# Side-chain replacements in a nanobody against a DUF4259 domain-containing protein

The target was a DUF4259 domain-containing protein from Pseudomonadota.

Target sequence: MGAWSEENFGNDDAGDWIYELERSKGTDTLLLPIKTIILNDEYLESPDCSEALAAAEVVAAGLTGDSSSIPKEALDWLNKKPGLFGKKPQIETEHGSMARQCVQKIIDNSELKELWAETEDFAKWLSIQRNLIEKLSSVK

Starting nanobody, numbered sequentially along the chain: QVQLVESGGGLVQAEGSLRLSCLVSGDIPPFYRLGWYRQAPGKQREFVARISSDGSTEYADSVRGRFTISKDNSKKTLYLQMGSLQPEDTAVYYCRLSNPNSYWGQGTQVTVSS

Structure prediction before any mutation:
């Protein structure tokens, strides 16, 4: 495995999840990690958090048009042309509200936050998540 | 880079016991968590147990009291002692190391027959 980073696609859980997204139609695969976090009233496990933060970045890119924080595979998925009878993924303002709630929940209390808090890079990781929340908040 | 190799799975009768092992190799960071997850066919992967580098442990409610997680630092090996096994424990069991990133083993099959 190569490098990993504070960025939301800089980990293997996000990488594994993007593979599933590439193969998907509609928004169900995009939204599942976000809904998993929102609906979980127990402990937020770090693999779920990593997938959800990756999904939130894709939502933000879809709403804002700023693809600088997502890999090519996710950008291609966002720009996927409809097949003969298929539909293009549609990212709505409500998805942005869900993603924002999800990111806030993860930074408030989660296994992923706990793991990053033990590193010298916690402030960097936190600033990335707060920037993501800001992007998601700027779309109405 | 971290590698994880599970062993010890197999077929066992209900109420029986199995011990899973996970050999951890590579550049292990000073702060980490090691754990076991499982996935039955058609189900989402679920948390089973974890142990942190400081020795603290956590268990899913469904296995608490029946399973024990432990590690042997000198052998770089994580263990899961599974007792009172039931058919619903049938799954592929995965070893995981987390240190903001995740490293997963390939899994070992546990099958519990009634």
């Amino acid at each position: 495995m190569g490098a990993w980073s504070e960025e939301n696609f800089g980990n293997d859980d996000a990488g594994d999840w993007i593979y599933e997204l590439e193969r998907s139609k509609g928004t169900d695969t995009l939204l599942l990690p976000i809904k998993t976090i929102i609906l979980n009233d127990e402990y937020l496990e770090s693999p779920d958090c990593s997938e959800a933060l990756a999904a939130a970045e894709v939502v933000a890119a879809g709403l804002t048009g700023d693809s600088s924080s997502i890999p090519k595979e996710a950008l291609d998925w966002l720009n996927k042309k409809p097949g003969l009878f298929g539909k293009k993924p549609q990212i709505e303002t409500e998805h942005g509200s869900m993603a924002r709630q999800c990111v806030q929940k993860i930074i408030d209390n989660s296994e992923l936050k706990e793991l990053w808090a033990e590193t010298e890079d916690f402030a960097k990781w936190l600033s990335i998540q707060r920037n993501l929340i800001e992007k998601l908040s700027s779309v109405k | 880079q971290v590698q994880l190799v599970e062993s010890g799975g197999g077929l066992v009768q209900a109420e029986g016991s199995l011990r899973l092992s996970c050999l951890v190799s590579g550049d292990i960071p000073p702060f980490y968590r090691l754990g076991w997850y499982r996935q039955a066919p058609g189900k989402q992967r679920e948390f089973v147990a974890r142990i942190s580098s400081d020795g603290s442990t956590e268990y899913a409610d469904s296995v608490r009291g029946r399973f024990t997680i432990s590690k042997d630092n000198s052998k770089k090996t994580l263990y899961l002692q599974m007792g009172s096994l039931q058919p619903e424990d049938t799954a592929v069991y995965y070893c995981r190391l987390s240190n903001p990133n995740s490293y997963w083993g390939q899994g070992t099959q546990v099958t519990v027959s009634s």

All structures were computed, and every verdict on binding was a prediction drawn from them rather than a measurement.

## The CDR3 loop

The first mutant, Asn99Ser+Asn101Gly, altered the binder's CDR3. Asn99 had grazed target Trp4, while Asn101 had rested against target Trp4 and Asn11 and hydrogen-bonded to Asp12. The predicted effect was neutral, and the starting design was retained. Ser99 lay at the edge of target Leu115, Gly101 brushed target Gly2 and Ala3, and binder Tyr103 settled against target Met1 and Gly2. That new packing may have offset the lost hydrogen bonds.

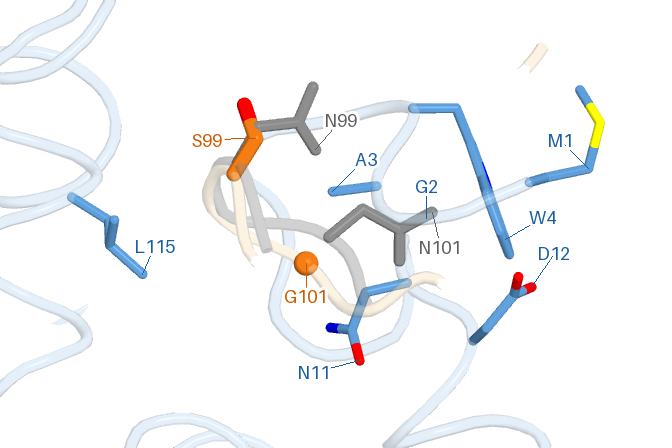
Asn99Ser+Asn101Gly near target Trp4, Asn11, Asp12 and Leu115, with old side chains in gray, new ones in orange and target residues in blue. These views use one predicted model apiece and draw its polar contacts as dashes; the discussion ignores those that don't recur across predictions.

Asn101Ser+Ser102Arg changed the same Asn101 along with Ser102, which had hydrogen-bonded to target Asp13. This mutant greatly underperformed the starting design in silico. It could not be placed reliably on the target, so its contacts were unknown. Arginine may have been too bulky for the site despite its complementary charge, although neither replacement was tested alone.

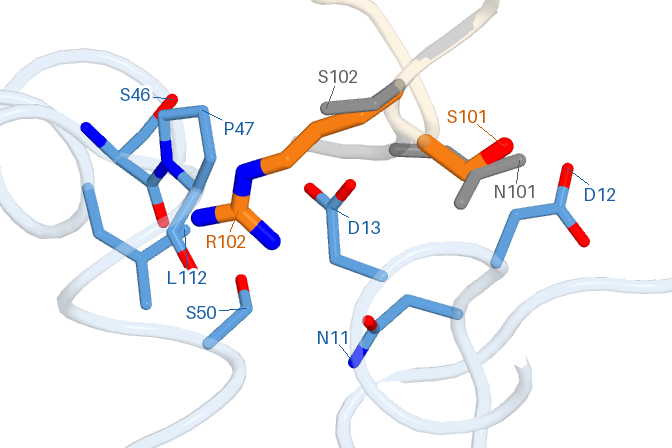
Asn101Ser+Ser102Arg, overlaid on the earlier design's pose, with target Asn11, Asp12, Asp13, Ser46 and Pro47.

Pro100Tyr replaced a proline nestled among target Trp4, Leu115, Trp116 and Thr119. By the model, the mutant was much less likely to bind than the starting design. No dependable binding arrangement emerged. The largely hydrophobic recess probably suited a compact ring, and proline's restricted backbone may also have held the loop in shape.

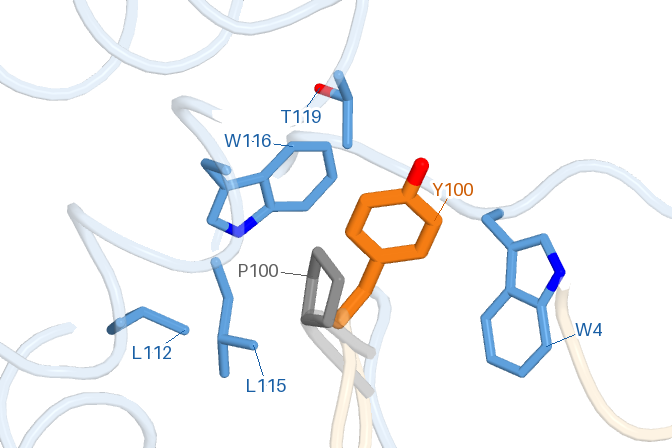
Pro100Tyr among target Trp4, Leu112, Leu115, Trp116 and Thr119.

Asn99Thr exchanged the asparagine that had only grazed target Trp4. The predicted effect was strongly positive, and this mutant became the best design so far. Thr99 made just glancing contact with target Trp4 and Leu115, and binder Arg33 lost its packing against Leu115, so the contacts did not explain the gain. One possibility was that the β-branched threonine steadied the loop beside Pro100.

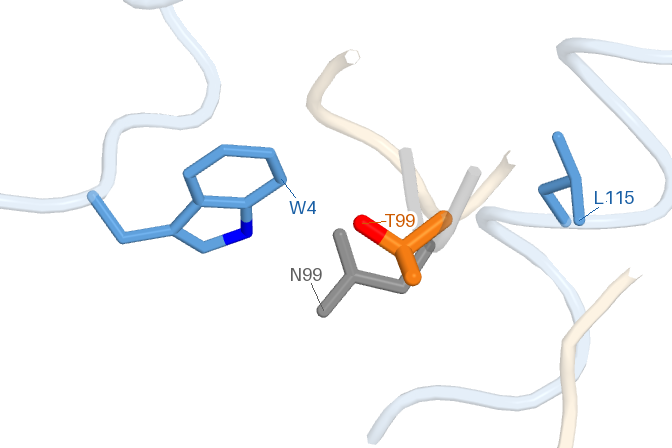
Asn99Thr beside target Trp4 and Leu115.

## CDR1 and the flanks of CDR3

Arg33Tyr+Ser98Asp was built on the Thr99 design. Arg33, in CDR1, had formed salt bridges with target Glu111 and Glu114 and a hydrogen bond to Tyr43, while Ser98 had lightly touched target Ser46, Glu111 and Leu115. The pair underperformed in silico by a wide margin and was dropped. The model found no convincing placement for it. Removing a positive charge and adding a negative one plausibly disfavored approach to this acidic surface.

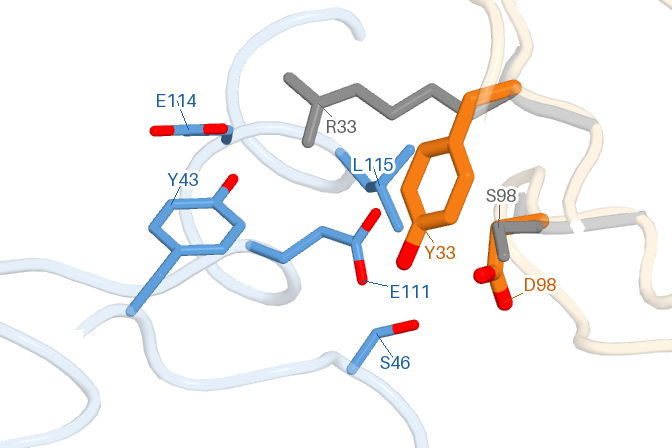
Arg33Tyr+Ser98Asp, overlaid on the earlier design's pose, with target Tyr43, Ser46, Glu111, Glu114 and Leu115.

Arg33Tyr+Ser102Asn removed the same salt-bridging arginine, this time with Ser102, which had hydrogen-bonded to the side chain and backbone of target Asp13. The mutant outperformed the Thr99 design in silico, and both replacements were carried forward. Tyr33 lay against target Glu111 and Leu115 and hydrogen-bonded to Glu114. Asn102 bonded to target Asp13 and Ser46 and rested on Pro47. Among other shifts, binder Arg96 traded a salt bridge with target Asp13 for bridges with Glu45 and Glu111.

The aromatic ring and the longer reach of the amide could each have helped, but their contributions were not separated. Because Tyr33 was tolerated here, Asp98 became the likelier cause of the preceding loss.

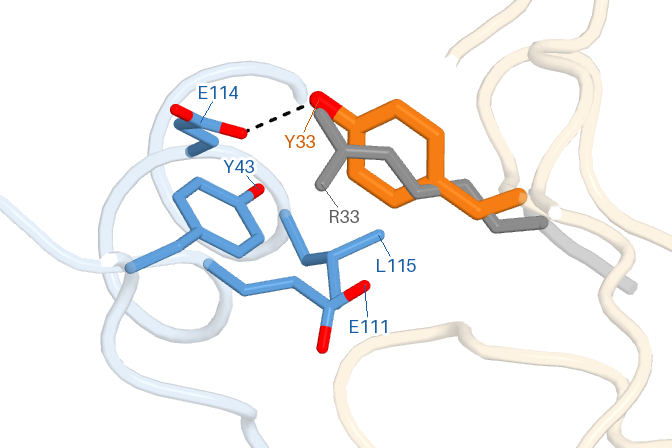
Arg33Tyr with target Tyr43, Glu111, Glu114 and Leu115.

## CDR2 and the target glutamates

Arg50Tyr replaced a CDR2 arginine that had lain against target Tyr43 and formed salt bridges with Glu45 and Glu111. Relative to the best design so far, the predicted effect was strongly negative. No reliable complex was obtained. Tyrosine offered a ring for packing but no charge, which probably left the glutamates poorly compensated.

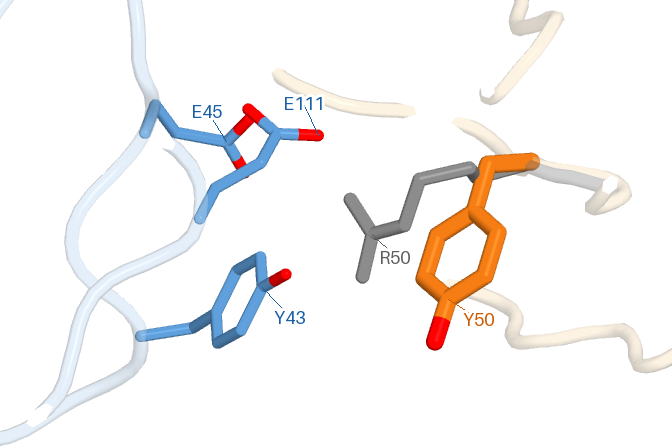
Arg50Tyr, overlaid on the earlier design's pose, with target Tyr43, Glu45 and Glu111.

Arg50Asn put a small, neutral amide in place of the same bridging arginine. The model rated this mutant far less likely to bind than the best design so far, and Arg50 stayed. Its position on the target was again uncertain. Together, the aromatic and polar replacements suggested that the site depended on arginine's charge, its reach, or both.

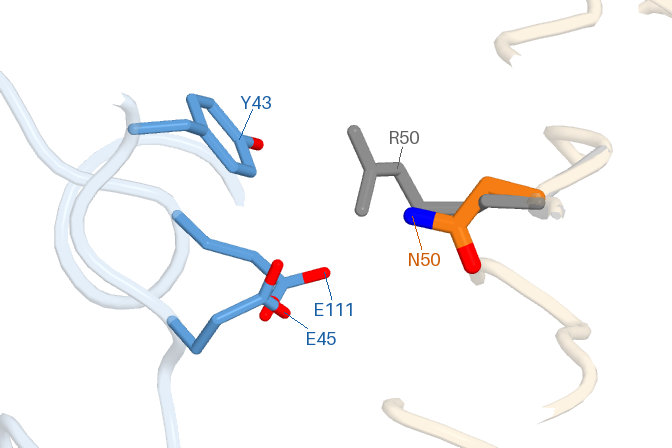
Arg50Asn, overlaid on the earlier design's pose, with target Tyr43, Glu45 and Glu111.

## CDR1 and CDR2 along the target helix

Phe31Leu altered a CDR1 ring that had leaned on Leu115 and Glu118 in a target helix. The mutant markedly underperformed the best design so far in silico. Leu31 kept the contact with target Glu118 but lost that with Leu115, suggesting that hydrophobicity was insufficient without the ring's length and flat face.

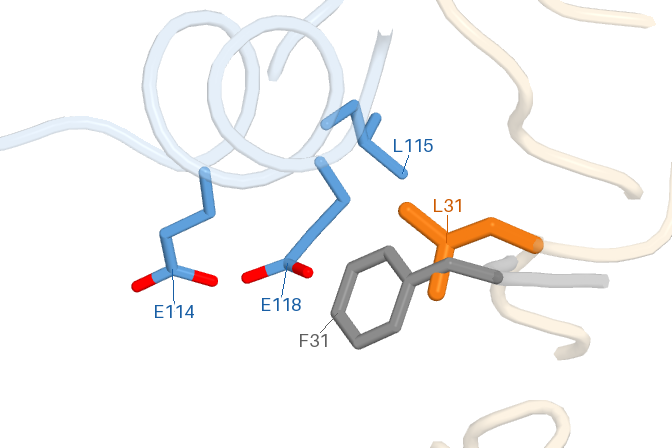
Phe31Leu beside target Glu114, Leu115 and Glu118.

Phe31Asn exchanged the same helix-facing ring for a polar side chain. The predicted effect was negative, though less severe, and Phe31 was retained. Like leucine, Asn31 touched target Glu118 without packing against Leu115, which probably accounted for both losses. The contacts did not show why asparagine cost less.

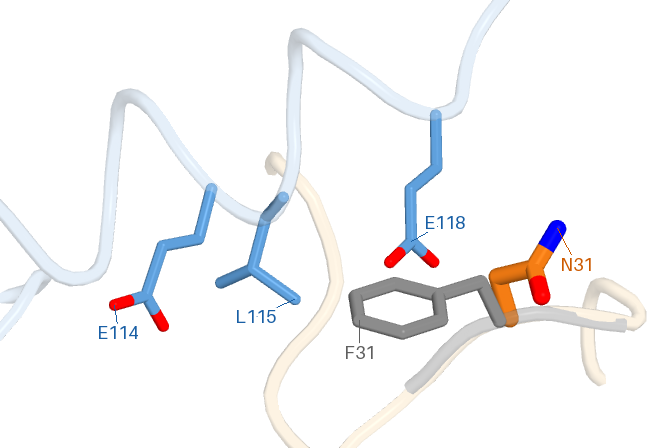
Phe31Asn beside target Glu114, Leu115 and Glu118.

Tyr33Trp enlarged the ring that had rested on target Glu111 and Leu115 and hydrogen-bonded to Glu114. Binding became much less likely by the model, and the replacement was discarded. Trp33 only skimmed target Glu111 and Leu115, and the hydrogen bond disappeared. The larger indole apparently could not sit as closely or substitute for the hydroxyl.

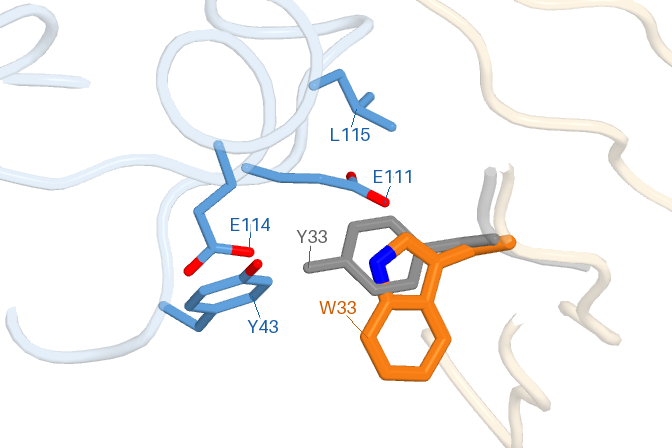
Tyr33Trp with target Tyr43, Glu111, Glu114 and Leu115.

Ser52Lys changed a CDR2 serine that had made no consistent contact with the target. In silico, this mutant outperformed the best design so far and took its place. Lys52 hydrogen-bonded to target Tyr43 and formed a salt bridge with Glu114. Contacts also appeared between binder Phe47, Pro100 and Trp104 and target Glu45, Thr119 and Asp13, respectively. The long, positive side chain probably gave Glu114 the charge partner it had lost with binder Arg33.

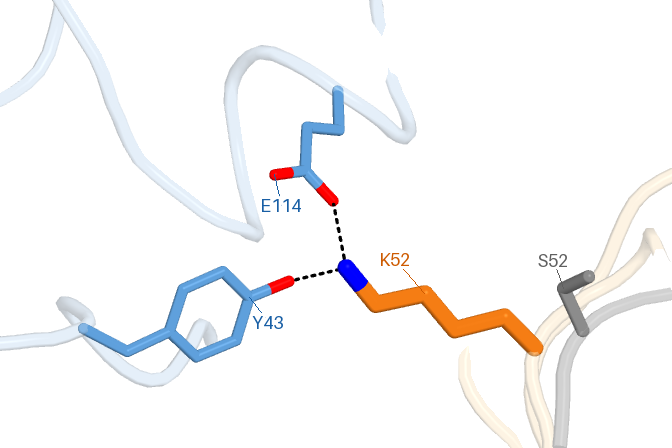
Ser52Lys with target Tyr43 and Glu114.

Tyr33His, made on the Lys52 design, put a smaller ring where tyrosine had met target Glu111, Glu114 and Leu115. The two designs performed about equally in silico, so Tyr33 remained. His33 kept the packing against target Glu111 and Leu115 and hydrogen-bonded to Glu111 instead of Glu114, while binder Trp104 lost its bond to target Asp13. A modest ring able to bond to either glutamate appeared sufficient.

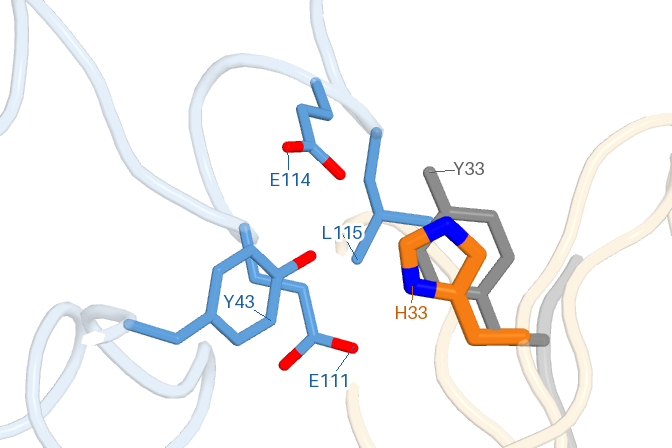
Tyr33His with target Tyr43, Glu111, Glu114 and Leu115.

## The surface around target Trp4 and Leu115

Ser98Asp+Tyr103Trp returned to CDR3, where Ser98 had brushed target Ser46 and Leu115 and Tyr103 had hydrogen-bonded to target Trp4. Against the Lys52 design, the predicted effect was large and negative. The model could not settle on a complex. Both mutants containing Asp98 had now fared badly, consistent with repulsion by nearby target carboxylates, although a penalty from Trp103 could not be excluded.

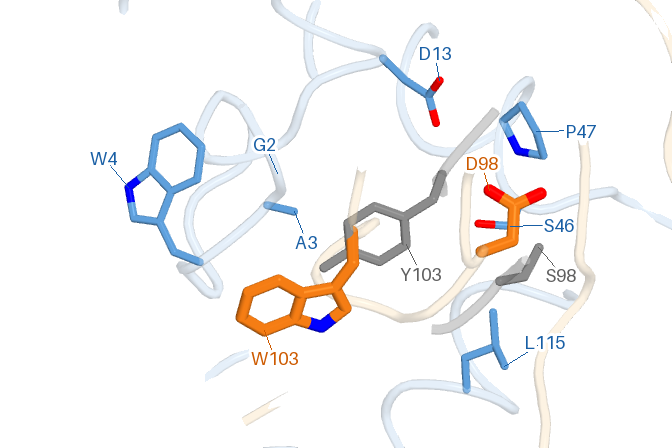
Ser98Asp+Tyr103Trp near target Trp4, Asp13, Ser46, Pro47 and Leu115.

Tyr33Leu substituted an aliphatic side chain for the tyrosine that had covered target Glu111 and Leu115 and bonded to Glu114. By the model, it was far less likely to bind than the best design so far. Leu33 preserved the packing but offered no hydrogen bond, and binder Lys52 lost its bond to target Tyr43. Alongside the histidine and tryptophan results, this implied that position 33 needed both a close fit and a polar contact.

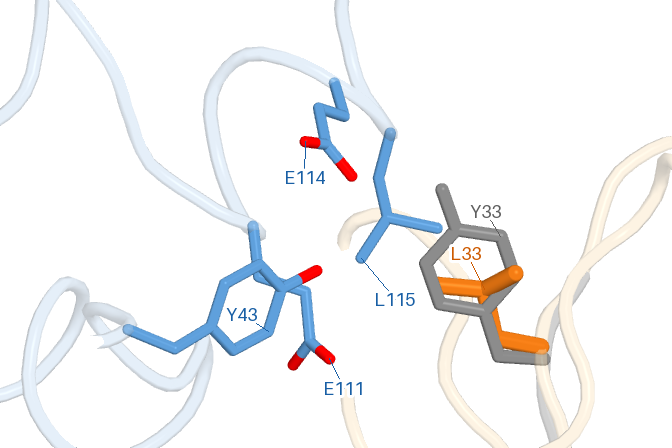
Tyr33Leu with target Tyr43, Glu111, Glu114 and Leu115.

Pro100Leu replaced the proline seated among target Trp4, Leu115, Trp116 and Thr119. The mutant heavily underperformed in silico and was not kept. Leu100 still met target Leu115 and Trp116, but no longer Trp4 or Thr119, and binder Asn101 shifted from target Trp4 toward Gly2 and Ala3. As with tyrosine, the likely cause was the loss of proline's compact shape and backbone restraint.

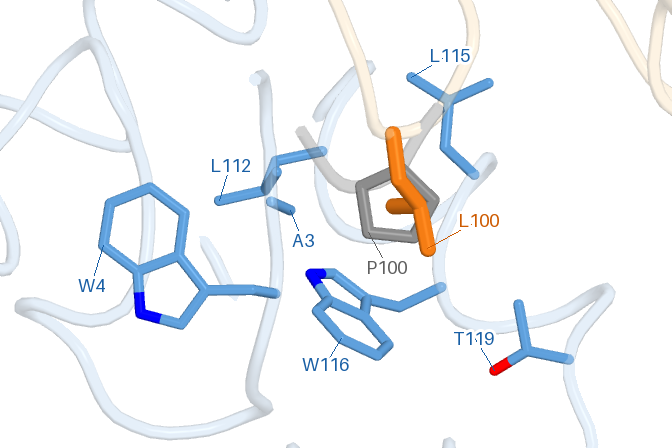
Pro100Leu among target Ala3, Trp4, Leu115, Trp116 and Thr119.

## The interface as a whole

The best design overall was Arg33Tyr+Ser52Lys+Asn99Thr+Ser102Asn. It far outperformed the starting nanobody in silico, and its interface was predicted with confidence.

Final sequence: QVQLVESGGGLVQAEGSLRLSCLVSGDIPPFYYLGWYRQAPGKQREFVARIKSDGSTEYADSVRGRFTISKDNSKKTLYLQMGSLQPEDTAVYYCRLSTPNNYWGQGTQVTVSS

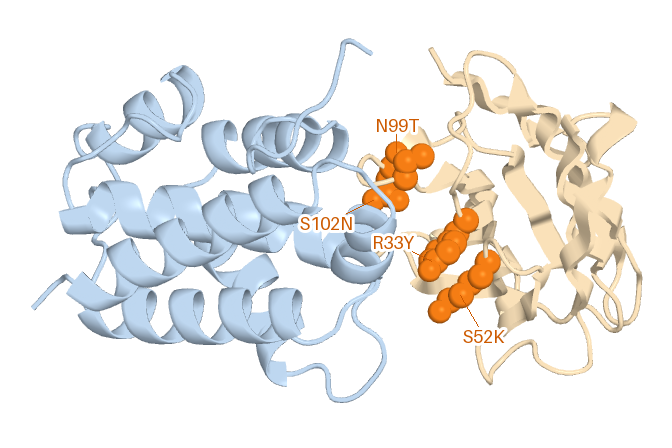
The whole final complex, with the target in pale blue, the binder in pale orange and side chains that differ from the start as orange spheres.

The predictions favored a binder that met target Glu45, Glu111 and Glu114 with long, positive side chains, supplied by Arg50, Lys52 and Arg96. Around target Leu115 they favored particular shapes: phenylalanine at binder position 31, a hydrogen-bonding ring such as tyrosine or histidine at 33, and proline at 100, preceded by threonine at 99. Binder Asn102 and Trp104 engaged target Asp13 and Pro47, although the benefit of Asn102 was never isolated. Binder Asn101 bonded to target Asp12 but appeared replaceable in one paired mutant.

The model disfavored removing the charge at position 50, giving up the ring at 31, placing tryptophan or leucine at 33, and substituting larger side chains for Pro100. Aspartate at 98 and, less certainly, arginine at 102 also seemed best avoided, on the evidence of paired replacements alone.